Side-chain swaps in an antibody Fv designed against a DUF507 family protein

A surface crowded with charged and polar side chains is well solvated, so a binder must repay the water it displaces with hydrogen bonds, ion pairs and whatever nonpolar packing is available. The helices and loops of a DUF507 family protein from a Candidatus Lokiarchaeota archaeon posed this problem for an antibody Fv.

Target sequence: MVNFENIRSELEGNNEWKRSLAISKVDKAINEDKKIEEEIFDLFPDLLFDLSDGVDEFNVKGVIIKYLNNQDDENIKREVYEKLETRMEAWKEKEQKENIERKRKLIRDIKRLTSPL

Starting Fv: VH: DVQLQESGPSLVKPSQTLSLTCSVTGDSITKFYWSWIRKFPGNRLEYMGFVRNDGRPYYNPSLKSRISITRDTSKNQYYLDLNSVTTEDTATYYCANVRGRYWGQGTLVTVSA VL: DIVLTQSPATLSVTPGNSVSLSCRASQSVEQRLHWYQQKSHESPRLLIKYATNRASGIPSRFSGSGSGTDFTLSINSVETEDFGMYFCQQDMTYHKTFGGGTKLEIK

Folding the sequences together gives this model.
């Protein structure tokens, strides 16, 4: 089990460099088939809307996809999709059309690559 | 842990309906998507279809007119009905979750006069 | 339909040697390609999910690689319990399909 107290504080903090590193640590842990605490994962849907860096956005997308594809309980995916849509509706109110389209693609990719459609 | 067990007839006559049950223990079937997969003589596998955790099914197009996959959440079971069988439907039938982590042990069904 | 072509159909190997099994998709499945093992009289066993991720409890001698249309399952230092059938399976679409399989047998 990865030391999640340190990672949680870095993900919740305002230091973008530490946050990017924490995202990468979680990504590495999932790639190594290590369990990620639900408390840590729950920060990631919100992070998708708190980031301005396209590299960090793609890394967060990747973590969400990998985490959901490791879950046996399909209801967890539905809850994440609903959270992403709720955040998207709130976030887009003051955004430019180009940014809205980019973020929708990220959400569409998450759904397409995690659904057993 | 989650365990699956197929049950039903081992011999079915041509033109009849093949009906199988998958009994699930260890967790609720509402948490997963559930599939039926069959293995023909000669080691060819066919994905027959699945049912979502909300009860909606999807069927392999080659079987679409003959197949039904349903469930009963109160019994924690899901079912395969395959109509109008022929000898070409002789196979070992497996139930499994869609992600492929949990499998039944399989049941051989022979279609013969 | 997405057709998965596995090669070779049969692979004979002496225990201790390493092998690679191929799966080619008729169109891109990105990384939605999974590998199963099936021994005689057993149910299929998930080995590799999403092209590269070992399933829980699978020994590290099994590894997967590839994306798009060309995929490989590698077994380093084959053990006697590894003989049997190996199948690839895609779920890029609702119409999920399996490859024709590779039989791994003792030389």
């Amino acid at each position: 089990m990865v030391n999640f107290e340190n990672i949680r504080s870095e993900l919740e903090g305002n230091n973008e460099w530490k946050r990017s590193l924490a995202i990468s640590k979680v990504d590495k842990a999932i790639n190594e088939d290590k369990k990620i605490e639900e408390e840590i994962f729950d920060l990631f849907p919100d992070l998708l809307f708190d980031l301005s860096d396209g590299v960090d956005e793609f890394n967060v997308k990747g973590v969400i996809i990998k985490y959901l594809n490791n879950q046996d309980d399909e209801n967890i995916k539905r809850e994440v999709y609903e959270k992403l849509e709720t955040r998207m509706e709130a976030w887009k109110e003051k955004e430019q059309k180009e940014n809205i389209e980019r973020k929708r693609k990220l959400i569409r990719d998450i759904k397409r690559l995690t659904s057993p459609l | 842990d989650v365990q699956l067990q197929e049950s039903g007839p081992s011999l079915v006559k041509p033109s009849q309906t093949l009906s199988l049950t998958c009994s699930v223990t260890g967790d609720s079937i509402t948490k997963f998507y559930w599939s039926w997969i069959r293995k023909f003589p000669g080691n060819r596998l066919e994905y027959m279809g699945f049912v979502r955790n909300d009860g909606r099914p999807y069927y392999n197009p080659s079987l679409k007119s003959r197949i039904s996959i349903t469930r009963d959440t109160s019994k924690n079971q899901y079912y395969l009905d395959l109509n109008s069988v022929t000898t070409e439907d002789t196979a070992t039938y497996y139930c499994a979750n869609v992600r492929g982590r949990y499998w039944g042990q399989g049941t051989l069904v022979t279609v013969s006069a | 339909d997405i057709v998965l072509t596995q090669s070779p159909a049969t692979l004979s190997v002496t225990p201790g040697n390493s092998v690679s099994l191929s799966c080619r998709a008729s169109q891109s499945v990105e990384q939605r390609l999974h590998w199963y093992q099936q021994k005689s009289h057993e149910s299929p066993r998930l080995l590799i999910k999403y092209a590269t991720n070992r399933a829980s409890g699978i020994p590290s001698r099994f590894s997967g690689s590839g994306s798009g249309t060309d995929f490989t399952l590698s077994i380093n230092s084959v053990e006697t319990e590894d003989f049997g059938m190996y199948f690839c399976q895609q779920d890029m679409t609702y119409h999920k399909t399996f490859g024709g399989g590779t039989k791994l047998e003792i030389k």

All structures and binding effects described here came from computation rather than measurement. Binder residues are marked heavy or light and numbered sequentially along each chain; all other residues belong to the target. Each variant was made from and compared with the working design, the best up to that point.

According to the prediction, the variant with heavy Y33S and Y102W and light R32Y and S56T bound worse than the starting design. Neither Fv could be placed reliably on the target, so no contact explained the decline, and the swaps were dropped.

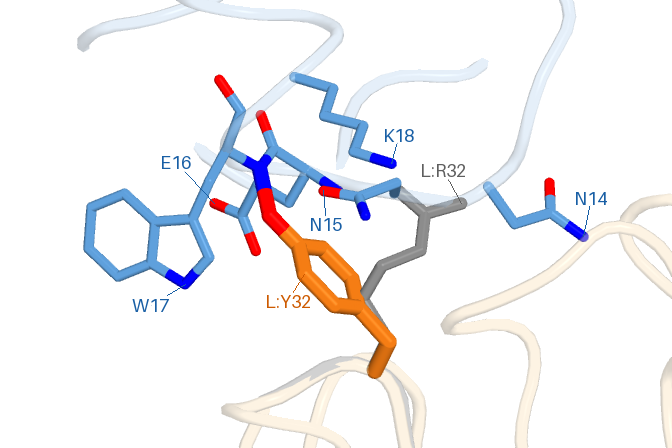
Light R32Y near target E16, W17 and K18, with the old binder laid onto the new pose, the old side chain gray, the new one orange and target residues blue. These views use one predicted model apiece and draw its polar contacts as dashes; only those that persist from model to model count as bonds in the text.

With light N53Y alone swapped into CDR-L2, the Fv ended up a weaker predicted binder. Its position remained uncertain, leaving the effect of the added ring unexplained, and the starting design stayed.

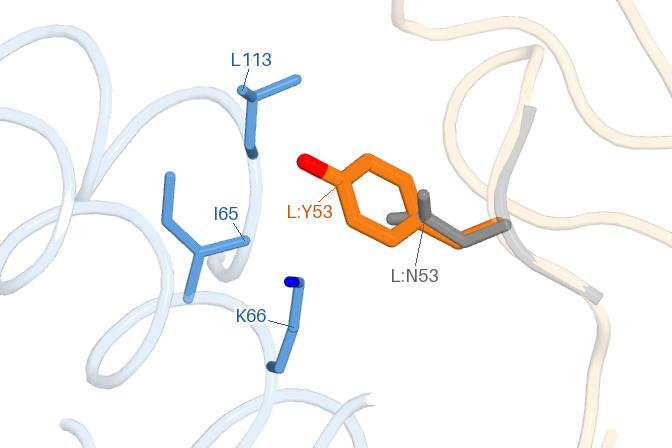
Light N53Y near target I65, K66 and L113, with the old binder laid onto the new pose.

When heavy F32M and R99N and light E30D and Y94N were introduced, the modelled complex was tighter. A well-defined binding mode appeared, in which heavy M32 lay against target D72 and heavy N99, in CDR-H3, hydrogen-bonded to E74. Light D30 formed a salt bridge with R112, while light N94 only grazed P116 and L117. No single swap could be credited, and all four entered the working design.

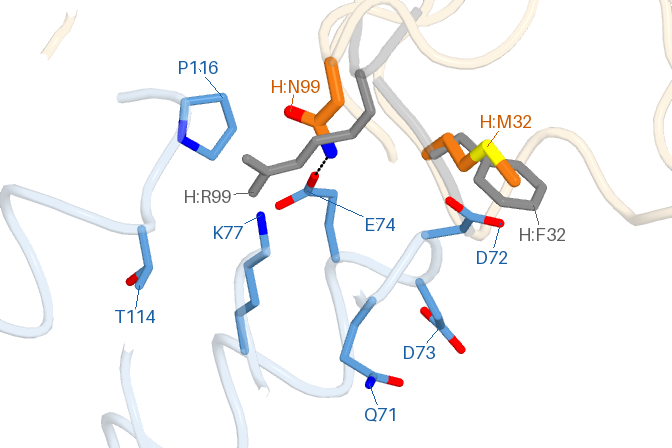
Heavy R99N and F32M among target D72, E74, K77 and P116.

The combination of light D30N, R32M and Y50F greatly worsened predicted binding and was discarded. Light D30 had paired with target R112, light R32 had hydrogen-bonded to the backbone of R112 and S115, and light Y50 had rested on N69. The variant had no dependable placement, perhaps because it gave up both a charge pair and arginine's hydrogen-bond donors.

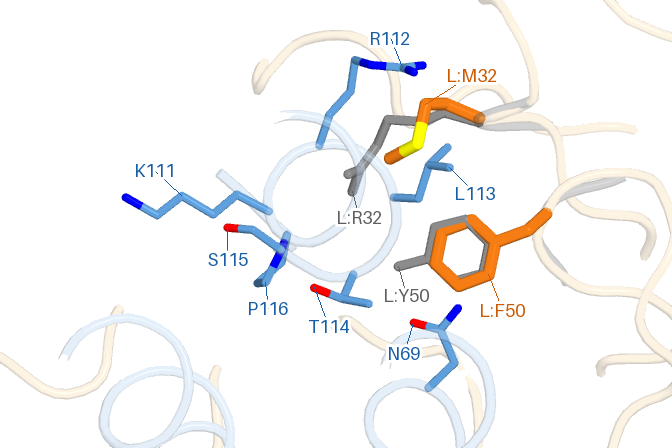
Light R32M and Y50F, superposed on the earlier design's pose, near target N69, R112 and S115.

For heavy N53F and Y102G with light R32L, computed binding deteriorated sharply. The old side chains had hydrogen-bonded to target N75, to D72 and to the R112 and S115 backbone, respectively. None of the replacements offered such side-chain bonds, which may explain why the binding mode again became uncertain. The working design was kept.

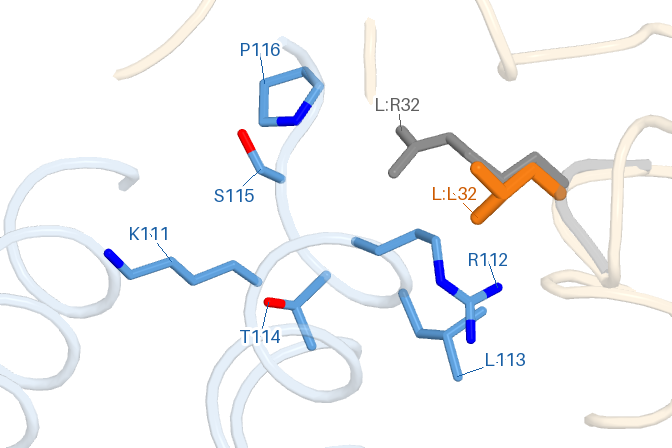
Light R32L, superposed on the earlier design's pose, beside target K111 through P116.

Introduced alone into CDR-H1, heavy Y33H gave a greatly improved predicted affinity and was carried forward. The tyrosine had lain against target E74 and P116; histidine kept both and added the terminal L117. Heavy R52 also gained contact with L117, heavy N99 with P116 and light Q31 with L113, although light K49 lost a hydrogen bond to N70. The smaller ring probably let the target's C-terminus settle more closely against the Fv.

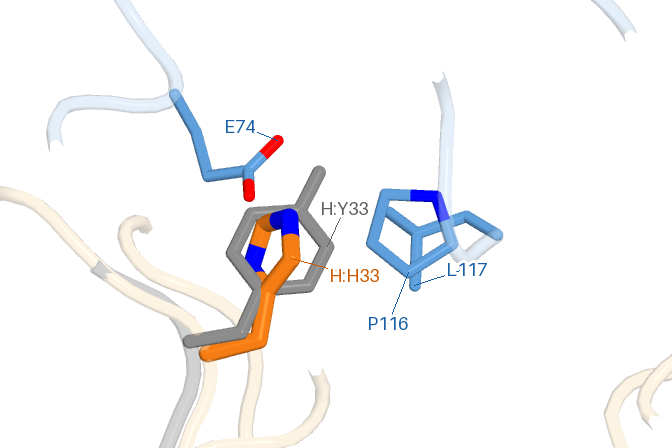
Heavy Y33H with target E74, P116 and L117.

The variant carrying heavy V98G and light D91N and K96V was predicted to bind far worse and was set aside. Glycine gave up the valine's packing against target P116, and light V96 lost the lysine's hydrogen bond to that residue's backbone. Light N91 gained such a bond and touched L117, but this apparently could not compensate: heavy H33 and R52 also released L117, and heavy N99 lost its bond to E74.

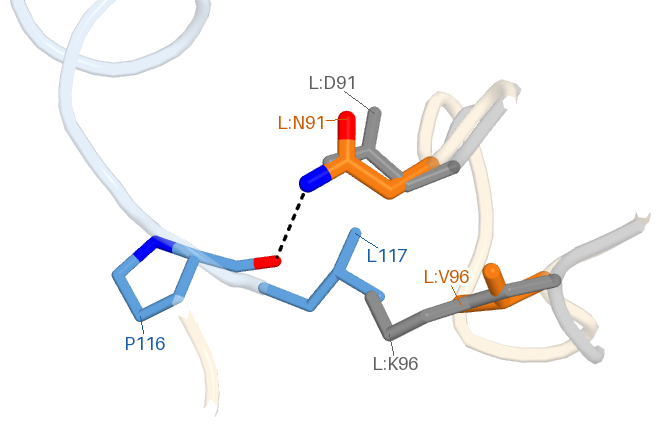
Light D91N and K96V beside target P116 and L117.

With heavy Y102L and light D30G, S56Y and N94G swapped in, the Fv was predicted to bind much like the working design. Heavy L102 still touched target D72 but lacked tyrosine's hydrogen bond, and light G30 lost the R112 salt bridge. Light Y56, however, reached D33 and N70 where serine had made no lasting contact, and hydrogen-bonded to the D33 backbone. Gains and losses may have cancelled, and the swaps were not kept.

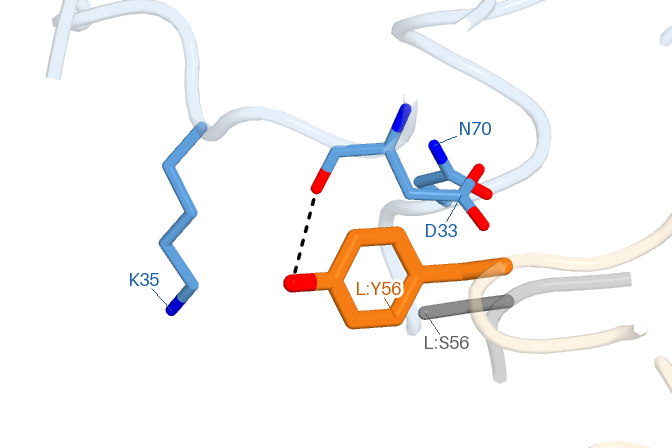
Light S56Y with target D33, K35 and N70.

When heavy K31R and F50K and light Y50P were introduced, the computed complex was weaker. Heavy R31 added a salt bridge to target D73, and heavy K50 still met L117. Light Y50, though, had covered N69, L113 and T114 and bonded to the S115 backbone, whereas proline scarcely reached N69 and L113. Lost packing plausibly outweighed the new ion pair, and the variant was dropped.

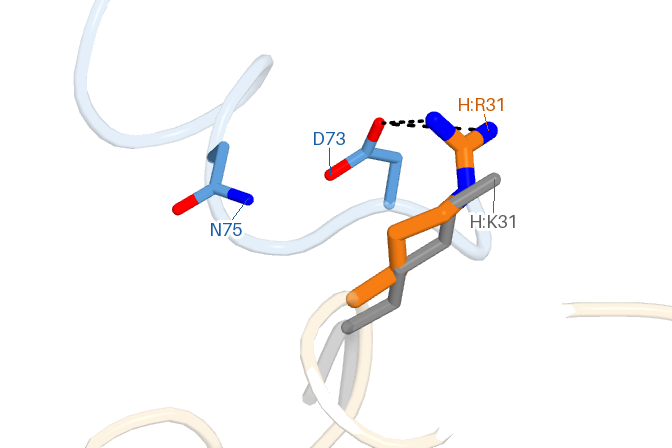
Heavy K31R near target D73 and N75.

Heavy N99R combined with light R32Y, Y50L and R54L severely worsened predicted binding and was not retained. Light R54 had only brushed target K66, but the other three positions had held E74, N69 and the stretch from R112 to P116. Disturbing them together was the likelier cause, although the variant gave no reliable structure to inspect.

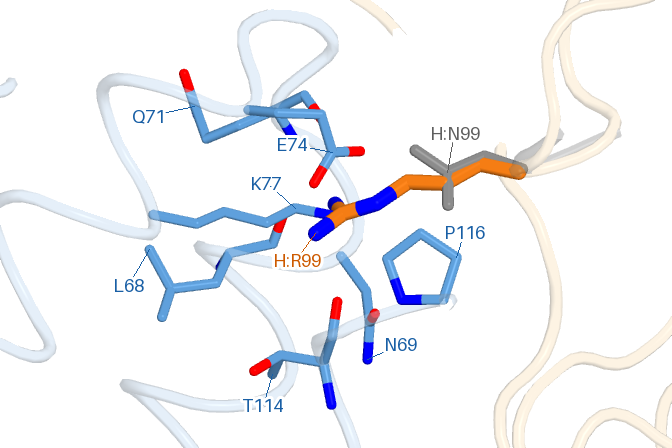
Heavy N99R, superposed on the earlier design's pose, near target E74, K77, T114 and P116.

For heavy V98G and R101S with light D30E, modelled binding fell far below that of the working design, which stayed. Light E30 preserved the salt bridge to target R112. Heavy R101 had paired with D72 and bonded to the N70 backbone, but the short, neutral serine managed only a hydrogen bond to D72. Heavy G98 again lost P116, so the heavy-chain swaps seemed the more costly.

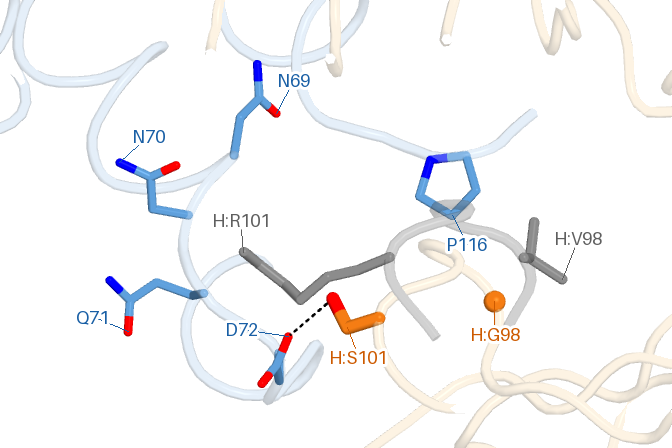
Heavy R101S and V98G with target N70, D72 and P116.

Introduced into the current working design, light N53Y improved the predicted affinity and was adopted. Asparagine had barely reached target I65 and N69, whereas the broad tyrosine ring lay against I65 and K66. The same swap had been unfavorable in the starting design, suggesting that it helped only once other contacts held the loop beside this helix.

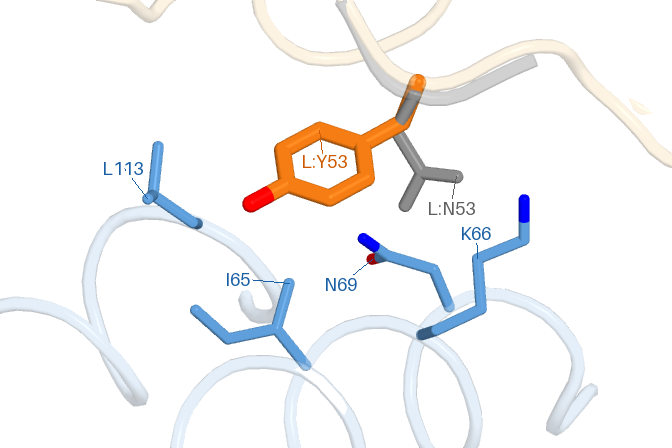
Light N53Y with target I65, K66, N69 and L113.

According to the prediction, the variant with heavy M32F and V98A and light Y53Q bound far worse. The replaced residues had packed against target D72, against P116 and against I65 and K66, respectively. With no trustworthy placement of the variant, the loss could not be apportioned, and all three swaps were discarded.

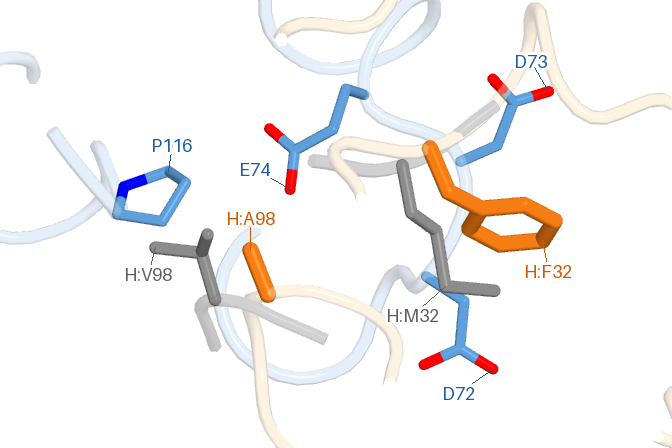
Heavy M32F and V98A near target D72, D73, E74 and P116.

Swapping in heavy W34L and P57T and light Y53Q left a weaker predicted binder, which was not kept. Light Q53 traded the ring's packing on target I65 and K66 for a hydrogen bond to N69, probably a poor exchange. Neither heavy position contacted the target steadily before or after, but heavy M32 lost D72, so an indirect effect was also possible.

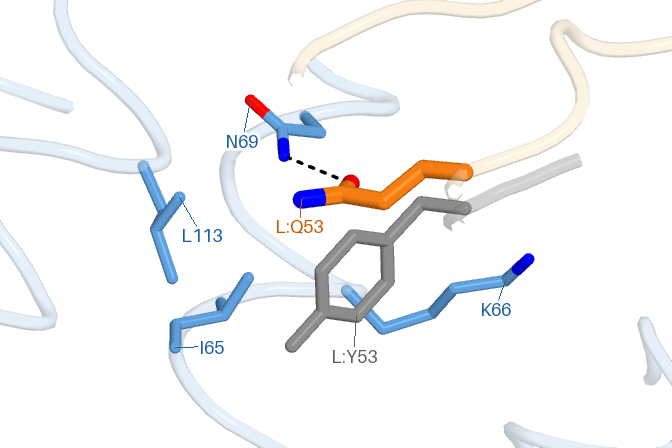
Light Y53Q with target I65, K66, N69 and L113.

When light D30E, Y50F and S56F were introduced, the modelled complex was tighter, and it became the working design. Light F50 lost the hydrogen bond to the target S115 backbone but still covered N69, L113 and T114. Light F56 rested on D33 where serine had only grazed N70, and the light G57 backbone gained a bond to D33. Either acid at light 30 made only marginal contact with R112. The added grip on D33 was a plausible source of the gain, though no variant isolated it.

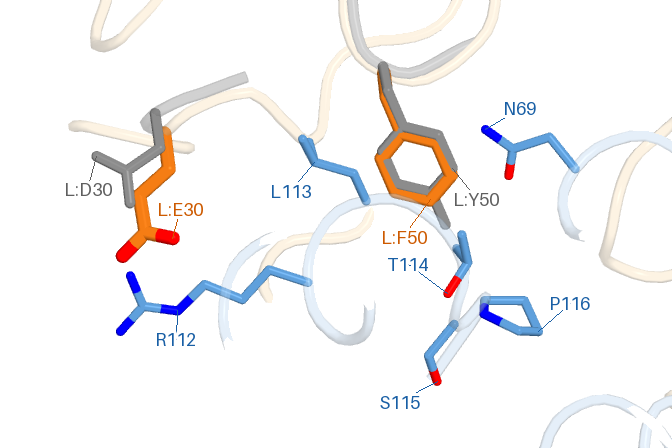
Light Y50F and D30E near target N69, R112, L113, T114 and S115.

Together, heavy H33Y and N99R and light F50Y greatly worsened computed binding and were rejected. Light Y50 regained its bond to target S115, and heavy R99 formed a salt bridge with E74 but sat close to the like-charged K77. Heavy positions 33, 50 and 52 all lost L117. Repulsion and extra bulk near the C-terminus probably outweighed the added polar contacts.

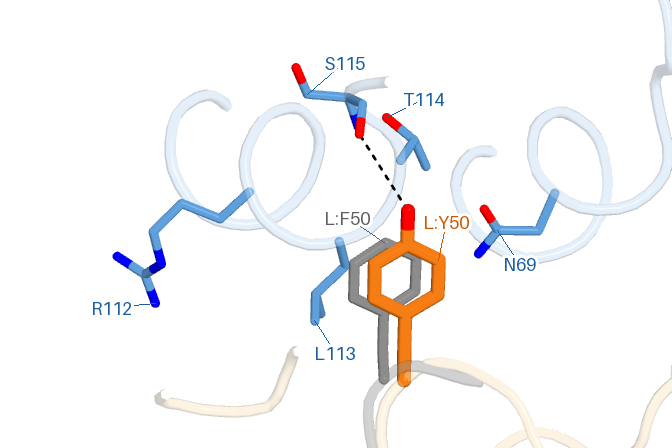
Light F50Y with target N69, L113, T114 and S115.

The best design overall therefore carried heavy F32M, Y33H and R99N and light Y50F, N53Y, S56F and Y94N, with light 30 back at its original glutamate. It had a confidently modelled interface and was predicted to bind far better than the start.

Final Fv: VH: DVQLQESGPSLVKPSQTLSLTCSVTGDSITKMHWSWIRKFPGNRLEYMGFVRNDGRPYYNPSLKSRISITRDTSKNQYYLDLNSVTTEDTATYYCANVNGRYWGQGTLVTVSA VL: DIVLTQSPATLSVTPGNSVSLSCRASQSVEQRLHWYQQKSHESPRLLIKFATYRAFGIPSRFSGSGSGTDFTLSINSVETEDFGMYFCQQDMTNHKTFGGGTKLEIK

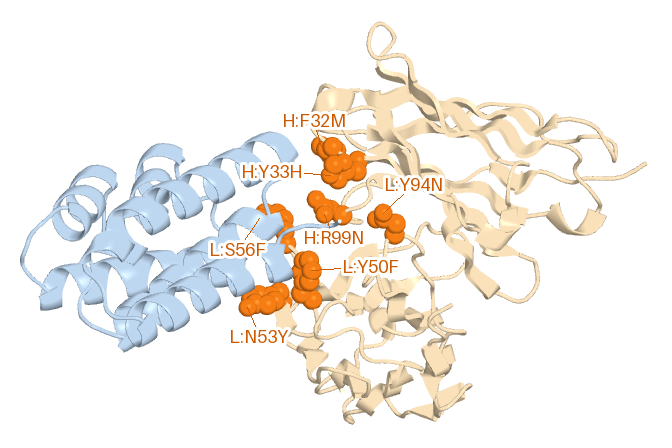
The whole final complex, with the target pale blue, the binder pale orange and side chains that differ from the start as orange spheres.

The predictions favored a binder that fitted closely around the target's C-terminus. This meant histidine rather than tyrosine at heavy 33, joining heavy F50 and R52 on L117, and hydrogen-bond donors at light R32 and K96 for the nearby backbone. Along target D72 to N75, they favored a small neutral amide at heavy 99 and a positive charge at heavy 101, supported by packing from heavy K31 and M32 and hydrogen bonds from heavy N53 and Y102. Aromatic rings suited light 50, over N69, L113 and T114, light 53, over I65 and K66, and light 56, at D33. Only heavy Y33H and light N53Y were shown to help individually.

The other preferences rested on modelled contacts and grouped swaps. On that evidence, the predictions disfavored replacing light R32, shrinking heavy V98 or R101, removing the ring at light 50 or 53, and placing arginine at heavy 99 beside target K77. New salt bridges did not rescue variants that gave up packing around P116 and L117.